Target, a VanZ-like domain-containing protein from unclassified Candidatus Omnitrophota: MKKFLKYWAPLYLYAGIIFYISSIPEPLPQISIPYFDKFLHVIEYAVFGILAARAFKNSPLEVLRRNFKILAVLAAVAYGTSDELHQLFVSCRSYDTFDVIADLIGGTIGALYYGRYYPL

Starting design, a 65-residue minibinder: MRRITQLIRLYIHYAALKIVIEEMEEDVKGNPKAREELRKDRKIVEHILKILETQIIIEIRKLSQ

Predicted complex (target, then binder):
């Protein structure tokens, strides 16, 4: 319980924050700053990637610990893709491949940042 | 209103980043080089958070007019 609370609960909580923010209907169609939403995705999934890498690195299973970086990237892409699919059910929202690419970039940055200080 | 929402979203994510870096600093106490690098990163994030906080306050004051 204590290990789950320390390593996995923050990951799930942050995933919930991502889901909540993505559930908010898109504001009125307005000219937005180009790539600002992509930057938000990069930062958002960089934090997710760090949290996922941390959770995998500190897991009880050696396979997860040994592969923590790639697993964190896969988790970020999987969660980001599922969140984009969820947006198909949100009014006036659509699937955006560039958001998934930003999520991949962010998750990779996060996993590599964590791994810099925690080599195998 | 949209600007303030974007600022709040950024603030939330950078605040989470600060917290995560703080946890990493605790985890590497025995490695002074890594700890110092993380501390420098945390200070940058703290500076960004101060800028965002100021901008949010400015936008709130505009709503009062």
């Amino acid at each position: 319980m204590k290990k789950f609370l320390k390593y996995w609960a923050p990951l799930y909580l942050y995933a919930g924050i991502i889901f909540y923010i993505s559930s908010i209907p898109e504001p009125l169609p307005q000219i937005s700053i180009p790539y600002f939403d992509k930057f938000l995705h990069v930062i958002e999934y960089a934090v997710f990637g760090i949290l996922a890498a941390r959770a995998f690195k500190n897991s009880p299973l050696e396979v997860l610990r040994r592969n923590f970086k790639i697993l964190a990237v896969l988790a970020a892409v999987a969660y980001g893709t599922s969140d984009e699919l969820h947006q198909l059910f949100v009014s006036c929202r659509s699937y955006d491949t560039f958001d998934v690419i930003a999520d991949l970039i962010g998750g990779t940055i996060g996993a590599l940042y964590y791994g810099r200080y925690y080599p195998l | 209103m949209r600007r303030i929402t974007q600022l709040i979203r950024l603030y939330i994510h950078y605040a989470a980043l600060k917290i995560v870096i703080e946890e990493m600093e605790e985890d590497v106490k025995g490695n002074p080089k890594a700890r110092e690098e993380l501390r420098k990163d945390r200070k940058i994030v703290e500076h960004i958070l101060k800028i965002l906080e100021t901008q949010i306050i400015i936008e709130i004051r505009k709503l009062s007019q």

The site was mostly helical and hydrophobic. Binder helix 1 ran from the target's Phe36, Phe39 and Leu40, past its Tyr14 and Glu44, to its Ile50, Leu51 and Arg54. The end of that helix and part of helix 2 met a target cluster of Tyr113, Tyr114, Tyr117 and Tyr118, bordered by Arg116. All structures and binding outcomes here were computed, not measured.

Round 1 tested Asp41Leu in helix 2, and the verdict was a predicted loss. Asp41 had rested against target Tyr113 and hydrogen-bonded to it. Leucine cannot make that bond, but the variant could not be placed reliably on the target, so the cause remained uncertain.

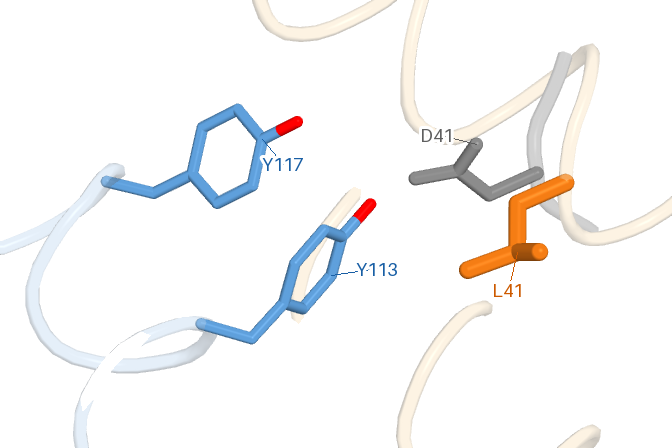
Asp41Leu beside target Tyr113 and Tyr117, with the old side chain gray, the new one orange and target residues blue. The close-ups each come from a single predicted structure, whose polar contacts are dashed; some don't hold up in repeat predictions, and the text doesn't count them.

In round 2, Ala34Asp raised affinity in silico and became the incumbent. This helix 2 position still lay against target Tyr117 and now formed a salt bridge with target Arg116. The charge pair probably explained the gain, which came even though binder Arg2 left target Pro27.

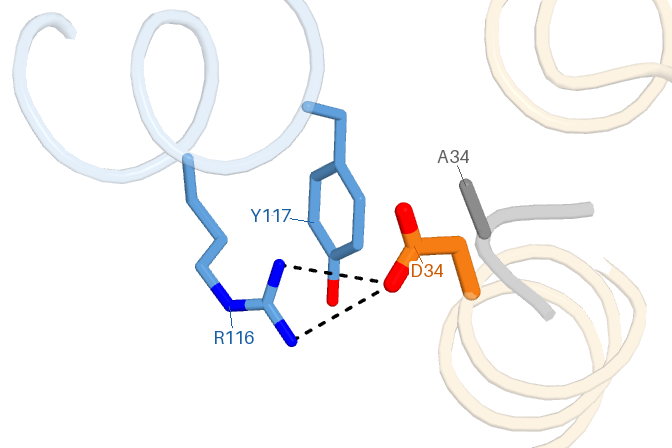
Ala34Asp with target Arg116 and Tyr117.

According to the round 3 prediction, Leu10Phe made the binder worse at holding the target. In helix 1, the ring met target Phe36, Phe39 and Leu40 just as leucine had, while binder Gln6 lost contact with Phe36. The extra bulk reached no new partner and may have crowded the patch.

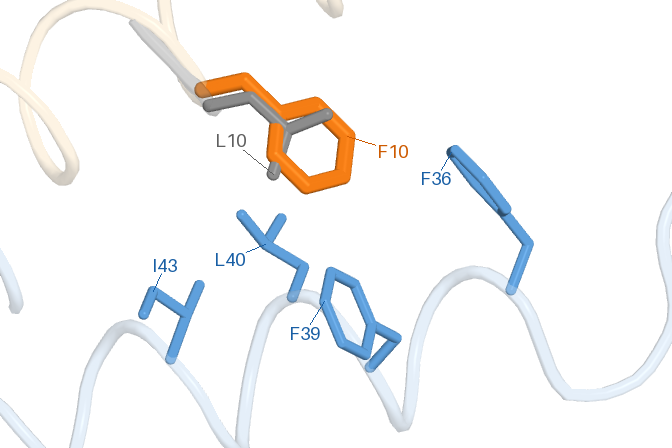
Leu10Phe with target Phe36, Phe39, Leu40 and Ile43.

Round 4's variant, His13Arg in helix 1, lost predicted affinity. In the incumbent, histidine hydrogen-bonded to target Tyr14 and Glu44. Arginine made a salt bridge with Glu44 and bonded to the backbone of target Leu40, but gave up Tyr14, and binder Arg9 came off target Ile21. Charge pairing apparently did not compensate for fitting in so long a side chain.

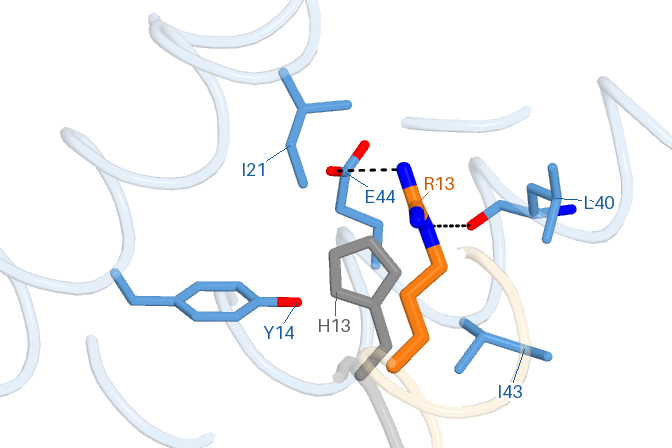
His13Arg with target Tyr14, Leu40, Ile43 and Glu44.

The bottom line on Met24Tyr, in round 5, was much poorer predicted binding. From helix 1, Met24 had nestled among target Tyr113, Tyr114, Tyr117 and Tyr118. A rigid ring with a polar tip may have fitted badly there, although no dependable model of the complex emerged to show it.

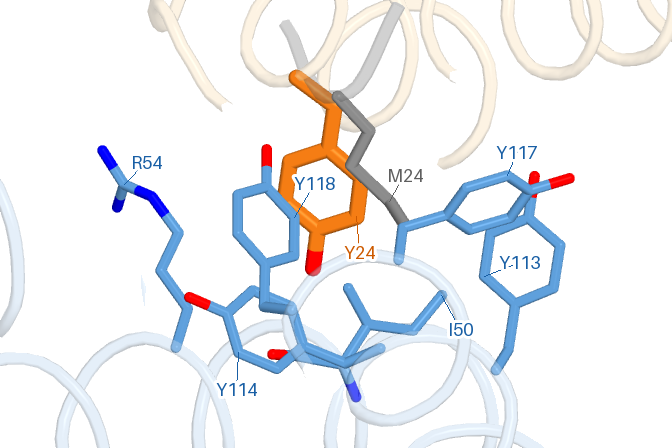
Met24Tyr with target Tyr113, Tyr114, Tyr117 and Tyr118.

Set against the incumbent, round 6's Leu17Tyr variant was predicted to bind more weakly. This helix 1 residue traded target Val47 for Ile50 and Tyr113, hydrogen-bonding to the latter. Meanwhile binder Leu10 lost target Phe39 and binder Tyr14 lost target Ile43, suggesting that the larger residue disturbed packing along the helix.

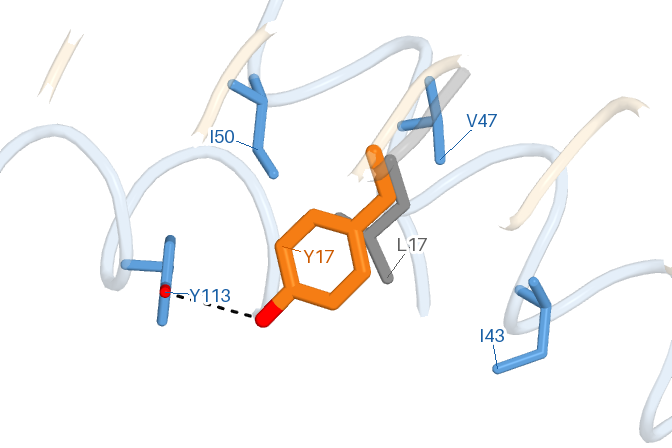
Leu17Tyr with target Ile43, Val47, Ile50 and Tyr113.

Round 7 tested Asp34Pro, and the computed verdict was a loss. Proline stayed against target Tyr117 but could not pair with target Arg116. Binder Asp27 and Glu37 also lost their hydrogen bonds to target Tyr118 and Tyr117. New contacts, including a salt bridge from Asp27 to target Arg54, seemed insufficient to replace them.

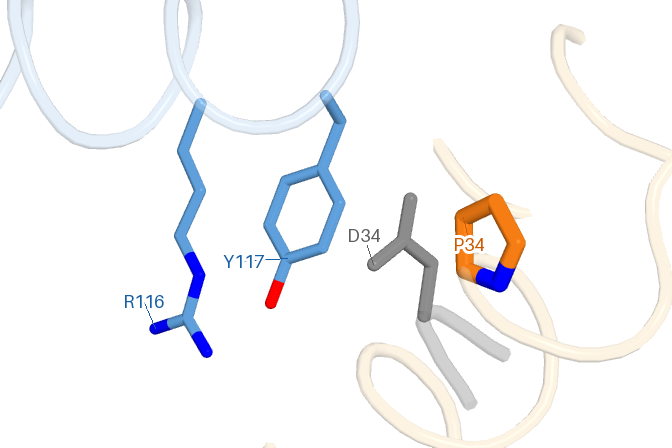
Asp34Pro with target Arg116 and Tyr117.

In silico, round 8's Arg9Lys left affinity about the same, and the incumbent stayed. Both side chains reached from helix 1 to target Ile21 and Leu40, and both sat near the like-charged target Arg93. The salt bridge moved from target Glu44 to Glu26, apparently an even exchange.

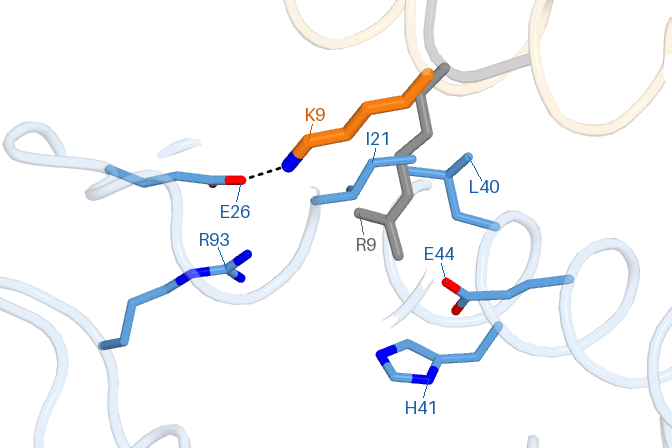
Arg9Lys with target Ile21, Glu26, Leu40, Glu44 and Arg93.

According to the prediction for round 9, Tyr14Arg made the binder far worse at holding the target. The binder's Tyr14, in helix 1, had leaned on target Ile43. Placing a charge against that hydrophobic surface was a plausible cause, but the variant's position was too uncertain to read contacts from.

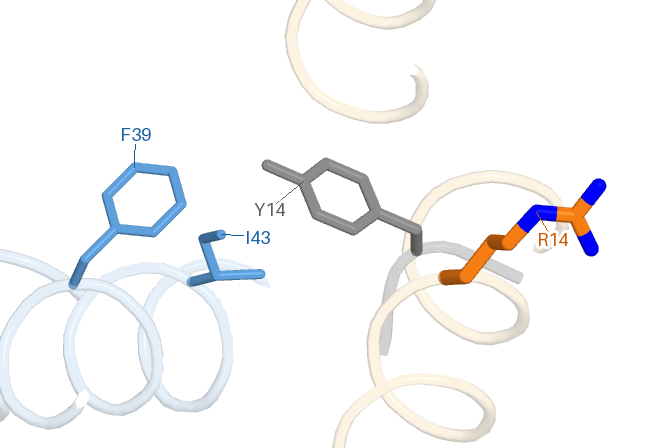
Binder Tyr14Arg with target Phe39 and Ile43.

Round 10's variant, His13Pro, roughly matched the incumbent in predicted affinity and was not kept. Proline gave up the hydrogen bonds to target Tyr14 and Glu44 but added contact with target Val47. Binder Leu17 lost Val47, while binder Ile12 reached target Ile17. Compact packing may have offset the missing bonds and proline's usual cost to a helix.

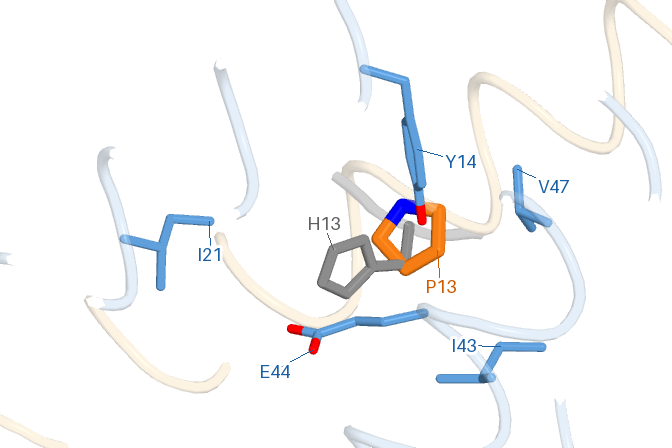
His13Pro with target Tyr14, Ile43, Glu44 and Val47.

For Met24Leu, in round 11, the bottom line was poorer modelled binding. Leucine retained target Tyr113, Tyr114 and Tyr118 but no longer reached Tyr117. Hydrophobicity alone thus seemed insufficient, and methionine's longer, unbranched chain probably fitted the cluster better.

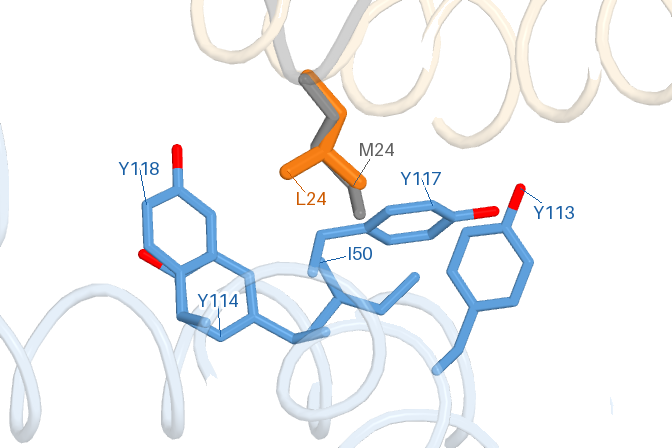
Met24Leu with target Tyr113, Tyr114, Tyr117 and Tyr118.

Compared with the incumbent, round 12's Glu23Trp/Met24Trp/Leu38Ala was a far weaker binder in the prediction. It removed the helix 1 glutamate paired with target Arg54, enlarged the residue facing the tyrosine cluster, and shortened the helix 2 leucine that had covered target Tyr113 and Tyr117. No trustworthy arrangement resulted, and the loss could not be assigned to any one mutation.

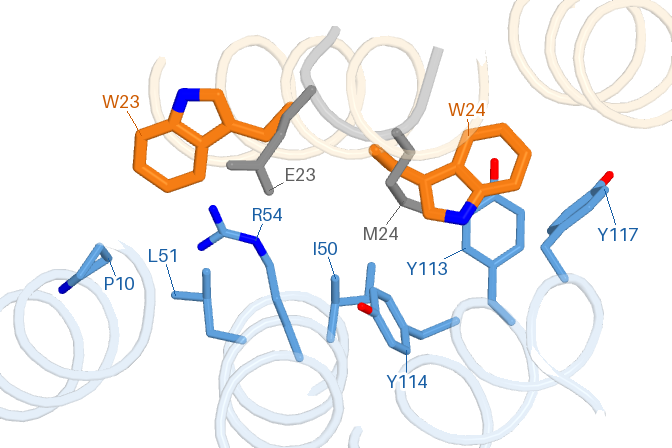
Glu23Trp and Met24Trp with target Ile50, Leu51, Arg54, Tyr113, Tyr114 and Tyr117.

Round 13 tested Arg9Ser; the predicted verdict was neutral, and arginine stayed. Serine kept target Ile21 but lost target Leu40 and the salt bridge to Glu44. It also removed the positive charge near target Arg93, so relief from repulsion may have balanced those losses.

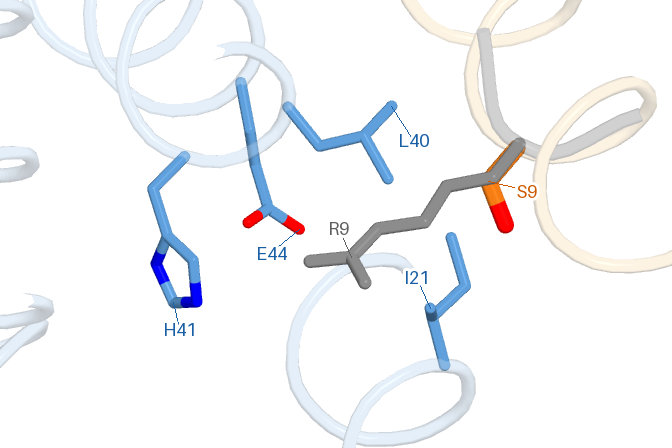
Arg9Ser with target Ile21, Leu40, His41 and Glu44.

In round 14, Arg2Asn/Leu10Ser/Asp34Leu sharply lowered affinity in silico. Asn2, at the start of helix 1, settled against target Pro27 and Gln30, but Ser10 only grazed target Phe36 and Leu40, and Leu34 could not pair with target Arg116. The lost packing and salt bridge were both likely contributors, though this round did not separate them.

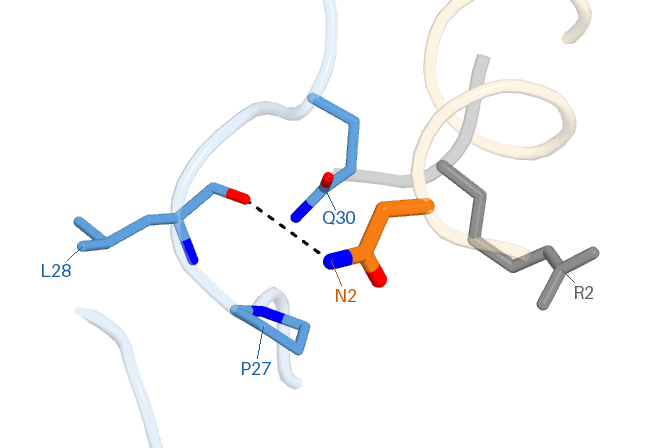
Arg2Asn with target Pro27, Leu28 and Gln30.

According to the round 15 prediction, His13Ser made the binder better at holding the target, and it joined Ala34Asp in the incumbent. Serine kept the hydrogen bond to target Tyr14 and dropped the one to Glu44. Binder Gln6, Leu10 and Ile12 gained contact with target Leu40, Ile43 and Ile17 respectively, although binder Leu17 lost target Val47. A small polar residue may have let helix 1 settle closer while still bonding to Tyr14, a bond that both arginine and proline had lacked.

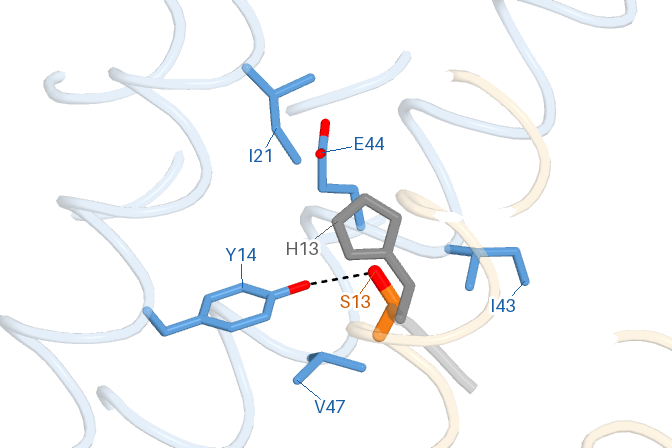
His13Ser with target Tyr14, Ile43, Glu44 and Val47.

Round 16's variant, Gln6Met/Ala16Val/Val20Leu, gained predicted affinity and became the incumbent. Along helix 1, Met6 kept glutamine's contacts with target Phe36 and Leu40, Val16 extended from target Tyr14 to Val47, and Leu20 covered target Leu51 as well as Ile50. Fuller nonpolar coverage probably suited this greasy face, but the credit belonged to the set as a whole.

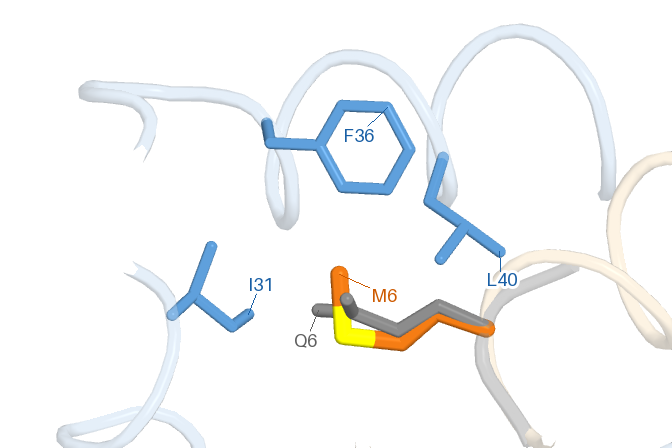
Gln6Met with target Ile31, Phe36 and Leu40.

The bottom line on round 17's Glu37Met was essentially unchanged predicted binding, so it was not adopted. Glu37, in helix 2, had formed a salt bridge with target Arg116 and a hydrogen bond with target Tyr117, whereas methionine merely brushed them. Binder Asp34, also a partner of Arg116, may have made this acid dispensable.

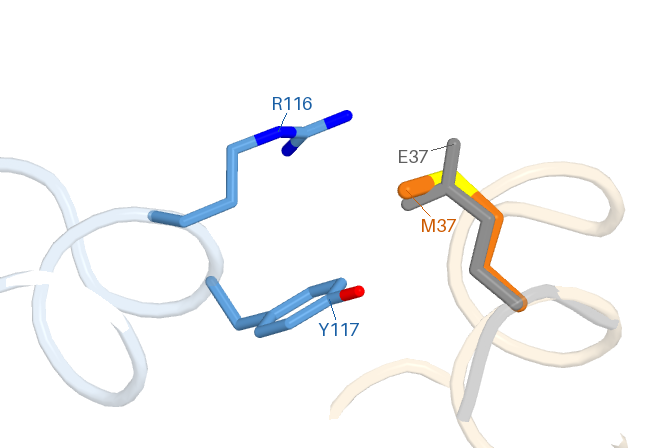
Glu37Met with target Arg116 and Tyr117.

Set against the incumbent, round 18's Arg2Asn/Met24Phe/Asp41Val was predicted to be an equivalent binder and did not replace it. Asn2 only skimmed target Glu26 and Gln30, Phe24 exchanged target Tyr117 for Ile50, and Val41 lost the hydrogen bond to target Tyr113. Binder Ile21 took over from Leu38 against that tyrosine. The contacts did not clearly explain why this combination was tolerated when earlier mutations at 24 and 41 were not.

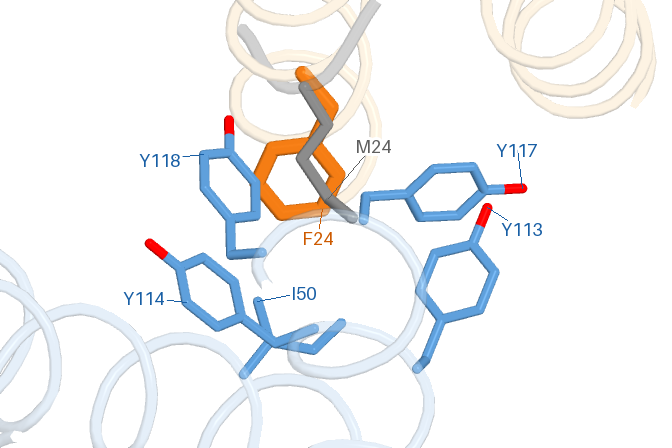
Met24Phe with target Ile50, Tyr113, Tyr114, Tyr117 and Tyr118.

The best design overall carried Gln6Met/His13Ser/Ala16Val/Val20Leu/Ala34Asp. It was predicted to bind far better than the start, and its interface was modelled with confidence.

Final design: MRRITMLIRLYISYAVLKILIEEMEEDVKGNPKDREELRKDRKIVEHILKILETQIIIEIRKLSQ

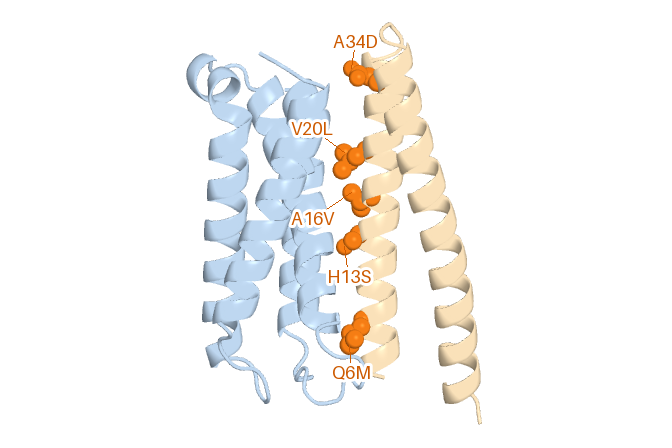
The final complex, with the target pale blue, the binder pale orange and side chains that differ from the start as orange spheres.

The predictions favored a binder whose helix 1 laid nonpolar side chains along the target from Phe36 to Leu51. That meant leucine at 10 and tyrosine at 14, supported by Met6, Val16 and Leu20 as a group. Position 13 did best with a small residue able to hydrogen-bond to target Tyr14. At the tyrosine cluster, they favored methionine at binder position 24 and an acid at 34 facing target Arg116. Binder Glu23, Leu38 and Asp41 also remained in the interface, with less clear evidence of what each needed to be, while the salt bridges from binder positions 9 and 37 were expendable.

The predictions disfavored phenylalanine at binder position 10, tyrosine at 17, arginine at 13 or 14, and removal of the acid at 34. They also went against leucine or tyrosine at 24 and leucine at 41; Phe24 and Val41 were tolerated, but were tested only in combination. Across the site, a close fit appeared to count for more than a new polar bond bought with a larger side chain.